Nanobody replacements against a Mesorhizobium DUF4258 domain-containing protein

A phenylalanine on a strand was the most distinctive residue of this site, with two helix alanines to one side and lysine, arginine and tyrosine side chains nearby. The target was a DUF4258 domain-containing protein from Mesorhizobium, and the binder was a nanobody.

Target sequence: MVRGCDWPKGQATEEIRAIARSDSLTISYKRHAIERIAERNIIMGDVLYVLKTGFVHMEPMETTRAAYKKYAMEGLCPNGGNRTLRVIVVPEKAAVFLKIVSVMWVDEVSTRAGTLNGEDDE

Starting nanobody: QVQLVESGGGLVRPGGSLRLSCAASGSISSFLSMGWYRQAPGKQRELVARIFPNGNTEYADSVKGRFTISRDNAKNAVYLQMNSLKPEDTAVYYCNADDLMGDDREYWGQGTQVTVSS

A model of the two together, with the target as the first chain:
Amino acid sequence: MVRGCDWPKGQATEEIRAIARSDSLTISYKRHAIERIAERNIIMGDVLYVLKTGFVHMEPMETTRAAYKKYAMEGLCPNGGNRTLRVIVVPEKAAVFLKIVSVMWVDEVSTRAGTLNGEDDE
Amino acid sequence: QVQLVESGGGLVRPGGSLRLSCAASGSISSFLSMGWYRQAPGKQRELVARIFPNGNTEYADSVKGRFTISRDNAKNAVYLQMNSLKPEDTAVYYCNADDLMGDDREYWGQGTQVTVSS
């Protein structure tokens, strides 16, 4: 089924930024994302900052729900020093809505063989 | 848990109209989107129409201008007004509710048959 949120990565950058900057944004966090934020010393304001200003460099990823794609939005943030924050997000443009699936420092994910996006699903 | 109850399907001639209804009950979050999918024999299930808590709507191209989705937030019910029906609209129509908060819960009704035939 074709969805209005199946964007190539360049378009995804612009679309996610627009949703994140909207005055009517609704943002929700999966339990896993809340736990990662607390454990990784991530500030919630920095998550929103990355959603407003970051970039999608990776191809869209599947979720357990075929109607949705998820994107890795990445960038520097005010309280992160020189570290890049990655926010795994599921957008719903029509609802002006972002679901945060997971959050991580990019430098912490390079220590394992390349399966990280699959690990953070659900 | 959310339970969905559909009604309003039936047999109608081309050019006719039907109104489908779906009510959600049970433990309902404040951010529930609702809508309709359909599946014809031998085809994949496809989105027909969806309405979000903010009132915005989404329609399949094949039904735009003919179908209208609406919502009663007090009852957590959704309605699909289907006008100018065509034989290709023949399908089982499924109500869907999608709880976008927390851990992404999705619910489906049992389906109601719509048949458009002379």

Every structure and every effect on binding below came from computation, not experiment. Numbering is sequential along each chain rather than by an antibody scheme, and residues are the binder's unless assigned to the target. The baseline means the best design at that point.

1. Phe31Met/Asn56Tyr replaced a CDR1 ring that rested on target Thr26 and Phe97, and a CDR2 amide hydrogen-bonded to the backbone of target Ala94. The computed interface was likely worse than the baseline's. No reliable pose emerged, so lost ring packing and a lost hydrogen bond were only candidate explanations.

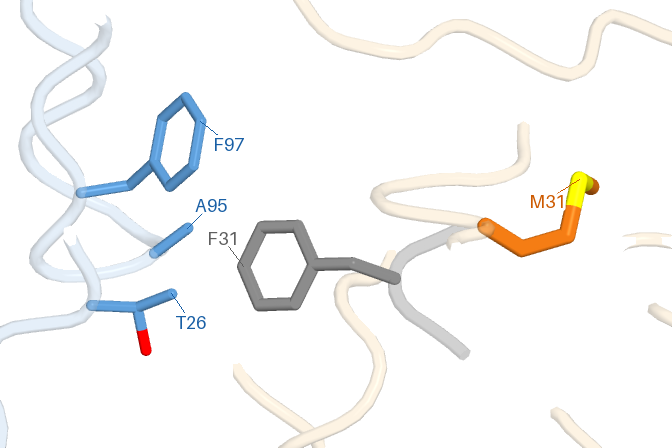
Phe31Met is laid onto the earlier design's pose near target Thr26, Ala95 and Phe97, with the old side chain gray, the new one orange and target residues blue. In every panel, a dashed line is a polar contact in that particular model; some don't hold up in repeat predictions, and the text doesn't count them.

2. Phe31Ile/Phe52Trp changed the same CDR1 ring and a CDR2 ring that lay against target Glu92, Ala94 and Ala95. Set beside the baseline, this variant was predicted to bind more weakly. Its placement was uncertain. Isoleucine may have offered too little surface, or tryptophan too much bulk.

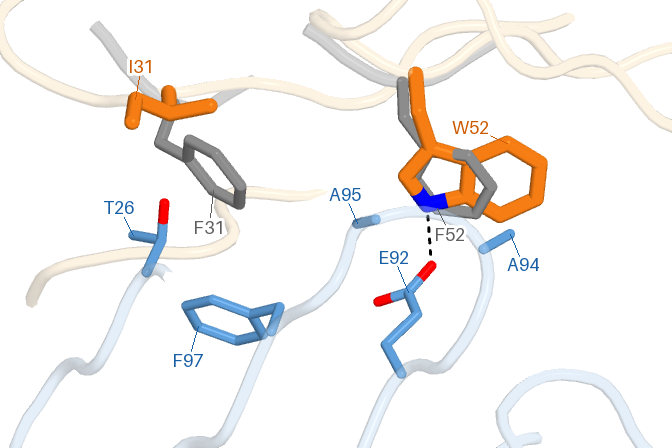
Phe31Ile/Phe52Trp is shown with target Thr26, Glu92, Ala94, Ala95 and Phe97.

3. Asn56Asp/Asp98Ser altered the amide bonded to target Ala94 and a CDR3 carboxylate that paired with target Arg65 and hydrogen-bonded to target Tyr68. This variant's modelled binding was weaker than the baseline's. There was no dependable pose, but chemistry suggested two costs: aspartate cannot donate a hydrogen bond as asparagine does, and serine cannot form a salt bridge.

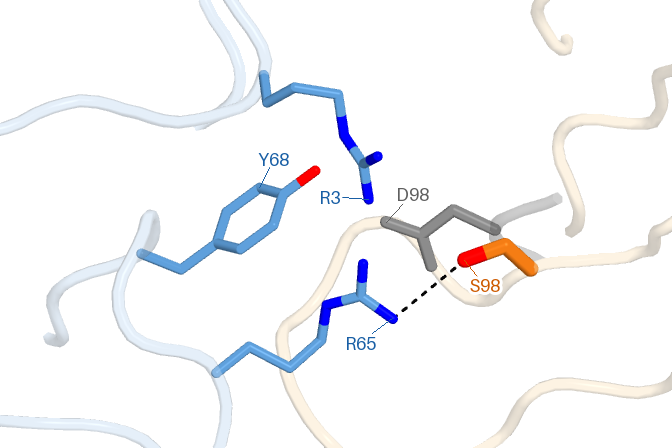
Asp98Ser is shown with target Arg3, Arg65 and Tyr68.

4. Arg50Asn replaced a CDR2 arginine that formed a salt bridge with target Glu92 while sitting near the like charge of target Arg3. Versus the baseline, it was predicted to bind worse. The new contacts could not be established, but the salt bridge was probably worth more than any relief from repulsion.

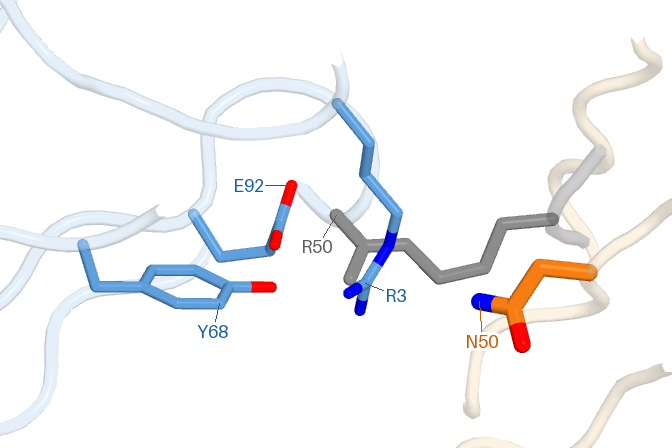
Arg50Asn is shown with target Arg3, Tyr68 and Glu92.

5. Arg50Glu/Asn56Thr/Leu100Tyr changed the partners of target Glu92 and Ala94, plus a CDR3 leucine that touched target Phe97 and made a backbone hydrogen bond to target Lys99. The calculated interface was likely poorer than the baseline's. Its geometry remained unresolved. A negative charge facing target Glu92 was one plausible problem, though any of the three replacements could have contributed.

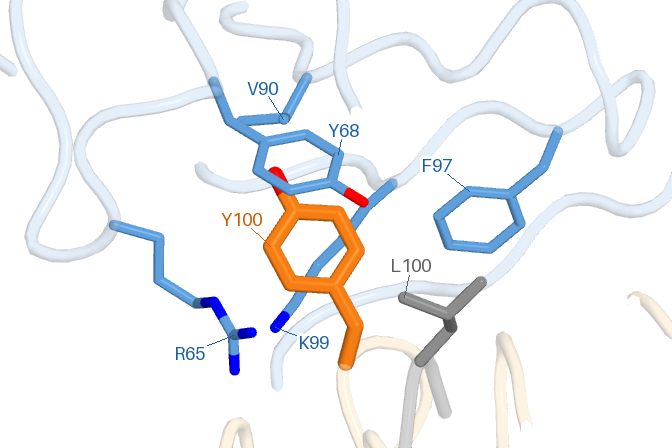
Leu100Tyr is shown with target Arg65, Tyr68, Val90, Phe97 and Lys99.

6. Ser33Phe/Thr57Ala replaced small polar residues in CDR1 and CDR2, neither in steady contact with the target. This variant was predicted to bind tighter than the baseline, and both replacements were kept. Phe33 settled against target Tyr68, while Ala57 stayed out of contact. Leu32 gained packing with target Glu92 and Phe97, and Asp98 with target Arg65. Meanwhile, Phe31 left target Thr26 and Phe97, and Gly102 lost its backbone bond to target Ser28. The new aromatic pair and shifted CDR1 packing plausibly explained the gain, although neither replacement was tested alone.

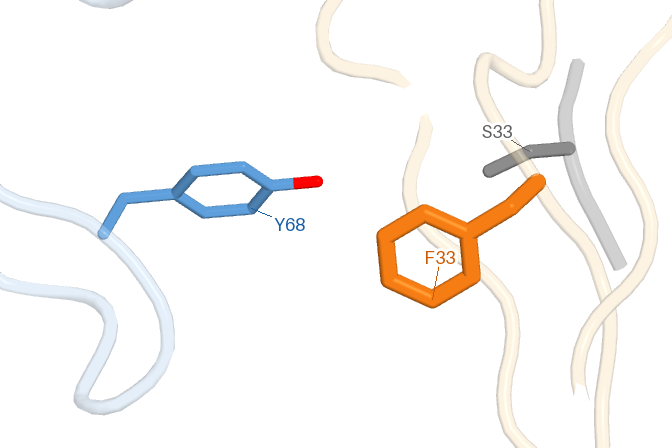
Ser33Phe is shown with target Tyr68.

7. Pro53His changed a CDR2 proline that had no lasting target contact. Its predicted binding was stronger than the baseline's, and it was carried forward. His53 hydrogen-bonded to target Thr26, and both it and Asn54 leaned on target Ala95, while Arg50 lost a hydrogen bond to target Tyr68. Histidine probably suited this spot because its ring offers both polar atoms and a flat packing face.

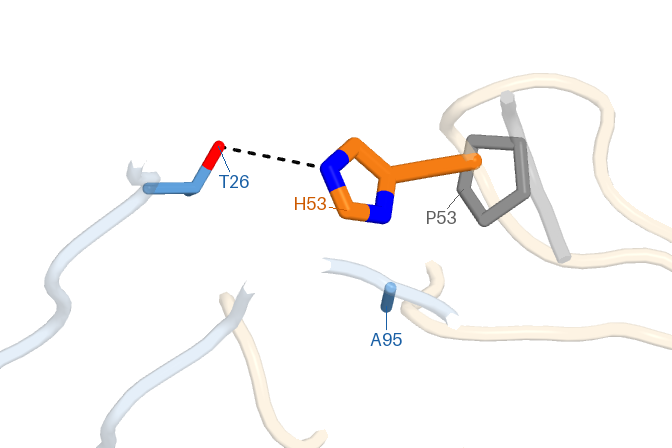
Pro53His is shown with target Thr26 and Ala95.

8. Leu100Ile/Asp104Tyr changed two CDR3 residues. Leu100 lay against target Tyr68 and Phe97, and Asp104 formed salt bridges with target Arg65 and Lys99. Against the baseline, the pair was predicted to bind far worse. Both backbone hydrogen bonds at these positions survived, but Ile100 touched target Phe97 without reaching Tyr68, and Tyr104 rested on target Lys30 and Arg65. Packing was probably a poor substitute for charge pairing, and the changed branching at position 100 may have added to the cost.

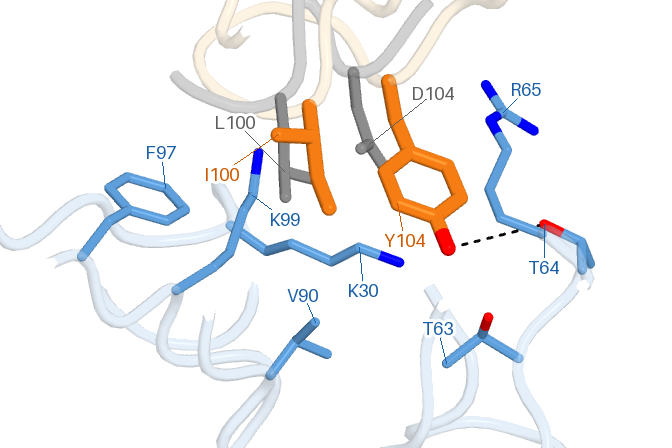
Leu100Ile/Asp104Tyr is shown with target residues including Lys30, Arg65, Phe97 and Lys99.

9. Glu58Val/Met101Tyr replaced a CDR2 glutamate that touched target Val2 near the like charge of target Glu92, and a CDR3 methionine that contacted target Phe97 and made a backbone bond to target Ser28. The modelled interface was likely worse than the baseline's. Val58 only grazed target Ala94, and Tyr101 only grazed target Ser28. Leu100 switched its backbone bond from target Lys99 to Ser28, and Leu32 left target Glu92. Tyrosine may have fitted the strand poorly, but its effect was not isolated.

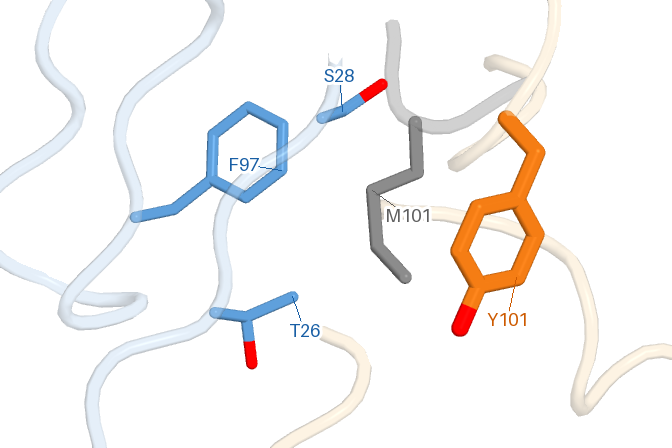
Met101Tyr is shown with target Thr26, Ser28 and Phe97.

10. Glu58Asp/Arg105Thr shortened that same glutamate beside target Val2 and replaced a CDR3 arginine that brushed target Arg65. Compared with the baseline, this variant was expected to bind tighter, and it became the new baseline. Asp58 had only marginal contact with target Val2 and Ala94, as did Thr105 with target Arg65. The contacts did not explain the gain, though reduced repulsion between like charges was possible.

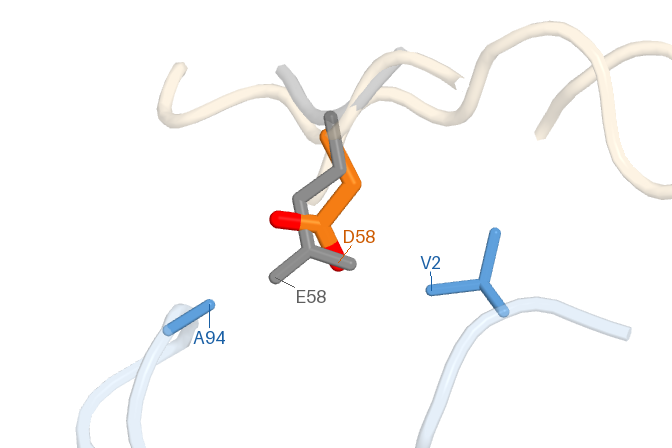
Glu58Asp is shown with target Val2 and Ala94.

11. Met101Ile/Asp104Asn changed the methionine on target Phe97 and the aspartate now paired with target Lys30 and Lys99. The variant's computed binding was weaker than the baseline's. Ile101 preserved methionine's contacts, whereas Asn104 retained only a backbone bond to target Arg65. That made the missing salt bridges the likelier cause.

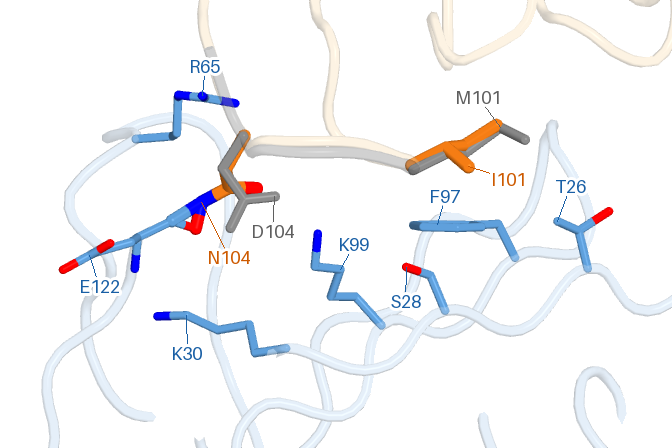
Met101Ile/Asp104Asn is shown with target residues including Ser28, Lys30, Arg65, Phe97 and Lys99.

12. Asp104Asn alone exchanged the carboxylate between target Lys30 and Lys99 for an amide. Versus the baseline, it was predicted to bind worse. The backbone bond to target Arg65 remained, and the salt bridges disappeared. Since the two side chains are nearly the same size, this was good evidence that the negative charge mattered.

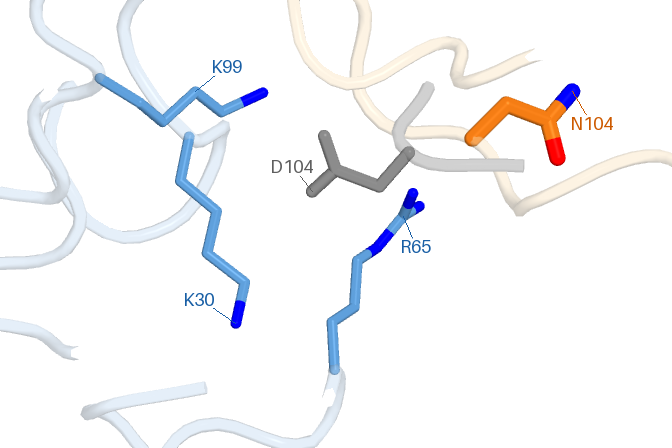
Asp104Asn is shown with target Lys30, Arg65 and Lys99.

13. Asn56Leu/Leu100Ser replaced the amide bonded to target Ala94 and the leucine then nestled against target Arg65 and Phe97. The computed interface was likely far worse than the baseline's. The variant could not be placed with confidence. It may have suffered twice, from a nonpolar side chain at a hydrogen-bonding position and a small polar one at a packing position.

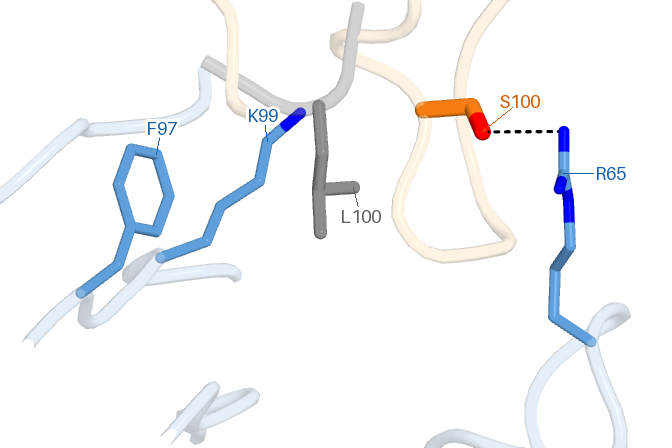
Leu100Ser is shown with target Arg65, Phe97 and Lys99.

14. Ile28Thr/Asp104Asn changed a CDR1 isoleucine with no regular target contact, along with the partner of target Lys30 and Lys99. Next to the baseline, this variant was predicted to bind far more weakly. Neither new residue held a target contact, and Asp98 stopped packing against target Arg65. The drop exceeded that for Asp104Asn alone, suggesting that Ile28 helped indirectly, perhaps by supporting the shape of CDR1.

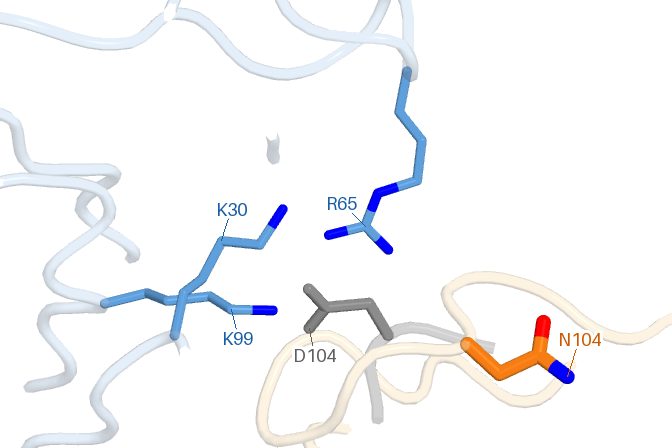
Asp104Asn is shown near target Lys30, Arg65 and Lys99.

15. Ser29Leu/Asp58Glu/Met101Ile replaced a CDR1 serine without steady contacts, the aspartate skimming target Val2 and Ala94, and the methionine on target Phe97. This variant's modelled binding was stronger than the baseline's, and all three replacements were kept. Ile101 packed against target Thr26 as well as Phe97 and held the backbone bond to target Ser28. Leu29 stayed out of contact, and the restored Glu58 again sat near target Glu92. Leu32 also reached target Ala95, and Leu100 reached target Tyr68. Broader packing probably helped, but no single replacement could be credited.

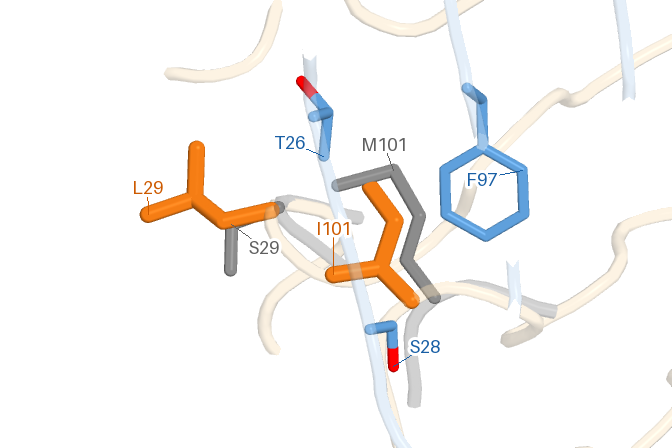
Ser29Leu/Met101Ile is shown with target Thr26, Ser28 and Phe97.

16. Asp99Asn/Asp104Asn neutralized two CDR3 aspartates. Asp99 had no consistent target partner, while Asp104 paired with target Lys99 and made a backbone bond to target Arg65. Relative to the baseline, the variant was predicted to bind far worse. Asn99 scarcely reached target Lys99, Asn104 hydrogen-bonded to target Lys99 and Glu122, and Glu106 gained a salt bridge with target Arg65. However, Leu32 left target Glu92 and Ala95, and Phe33 left target Tyr68. The new polar contacts apparently could not repay the lost charge and CDR1 packing.

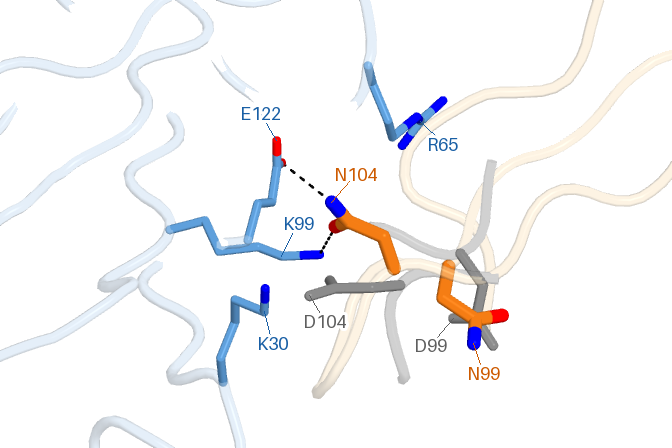
Asp99Asn/Asp104Asn is shown with target Lys30, Arg65, Lys99 and Glu122.

17. Ile28Thr/Asp104Asn was applied to the newer baseline, where Ile28 still lacked steady contacts and Asp104 paired with target Lys99. The calculated interface was likely far worse than the baseline's. Thr28 made no lasting contact, Asn104 hydrogen-bonded to target Arg65 and Lys99, and Asp103 gained a salt bridge with target Arg31. Leu32 and Asp98 both lost packing contacts. Neutral hydrogen bonds again seemed an inadequate substitute for the charge at position 104, with Ile28Thr possibly contributing.

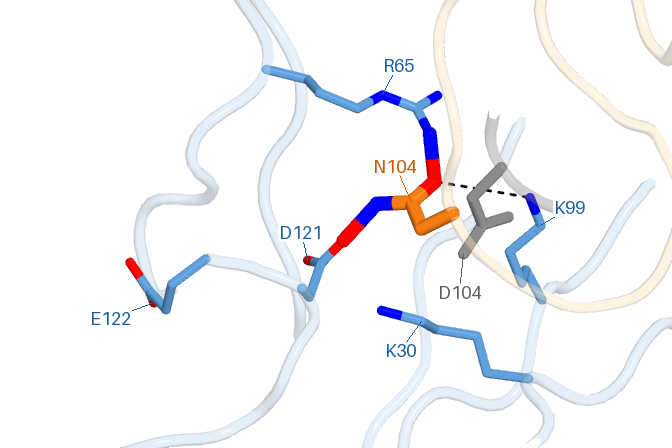
Asp104Asn is shown with target Lys30, Arg65, Lys99, Asp121 and Glu122.

18. Asp98Leu replaced the carboxylate that both lay against target Arg65 and formed a salt bridge with it. Set against the baseline, this variant was expected to bind far more weakly. Leu98 still touched the arginine, and Leu100 gained a backbone bond to target Ser28, but Leu32 left target Glu92 and Ala95, and Phe33 left target Tyr68. The salt bridge probably helped seat the wider interface in a way that similar bulk could not.

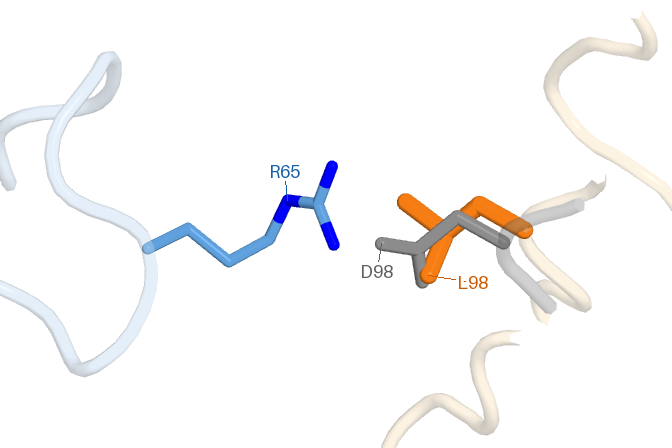
Asp98Leu is shown with target Arg65.

19. Leu32Trp/Asp99Asn/Asp104Asn changed the CDR1 leucine lying among target Glu92, Ala95 and Phe97, the unengaged Asp99, and the salt-bridge partner of target Lys99. Its predicted binding was far weaker than the baseline's. No trustworthy pose was found. Tryptophan may have crowded the site, but the other two replacements had already caused a large predicted loss without it.

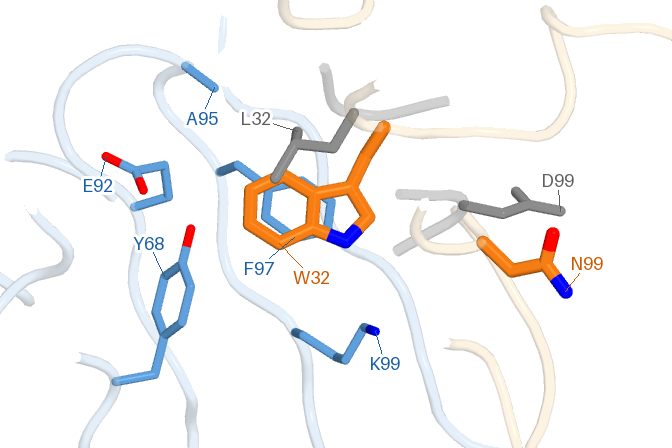
Leu32Trp/Asp99Asn is shown with target Tyr68, Glu92, Ala95, Phe97 and Lys99.

The best design overall was variant 15, which differed from the start by Ser29Leu/Ser33Phe/Pro53His/Thr57Ala/Met101Ile/Arg105Thr. It was predicted to bind far better than the starting nanobody, with moderate confidence in the modelled interface.

Final nanobody: QVQLVESGGGLVRPGGSLRLSCAASGSILSFLFMGWYRQAPGKQRELVARIFHNGNAEYADSVKGRFTISRDNAKNAVYLQMNSLKPEDTAVYYCNADDLIGDDTEYWGQGTQVTVSS

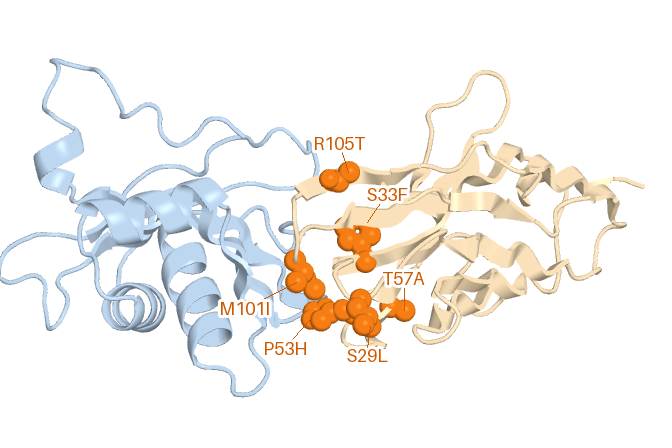
The whole final complex is shown with the target pale blue, the binder pale orange and the side chains that differ from the start as orange spheres.

For this target, the predictions favored aliphatic side chains around target Phe97, supplied by Leu32, Leu100 and Ile101, and an aromatic Phe33 against target Tyr68, although the evidence for these came from combined replacements. In CDR2 they favored His53 for bonding to target Thr26 and a positive Arg50 opposite target Glu92. The best model also kept the Phe52 ring and the Asn54 and Asn56 amides against the helix carrying target Ala94 and Ala95. In CDR3, single replacements supported negative charges at Asp98 and Asp104, facing target Arg65 and Lys99 respectively.

The predictions most clearly disfavored removing the charge at binder positions 50, 98 or 104. More tentatively, they argued against replacing Ile28, Asn56 or Leu100, and against larger aromatic side chains at positions 52 and 101.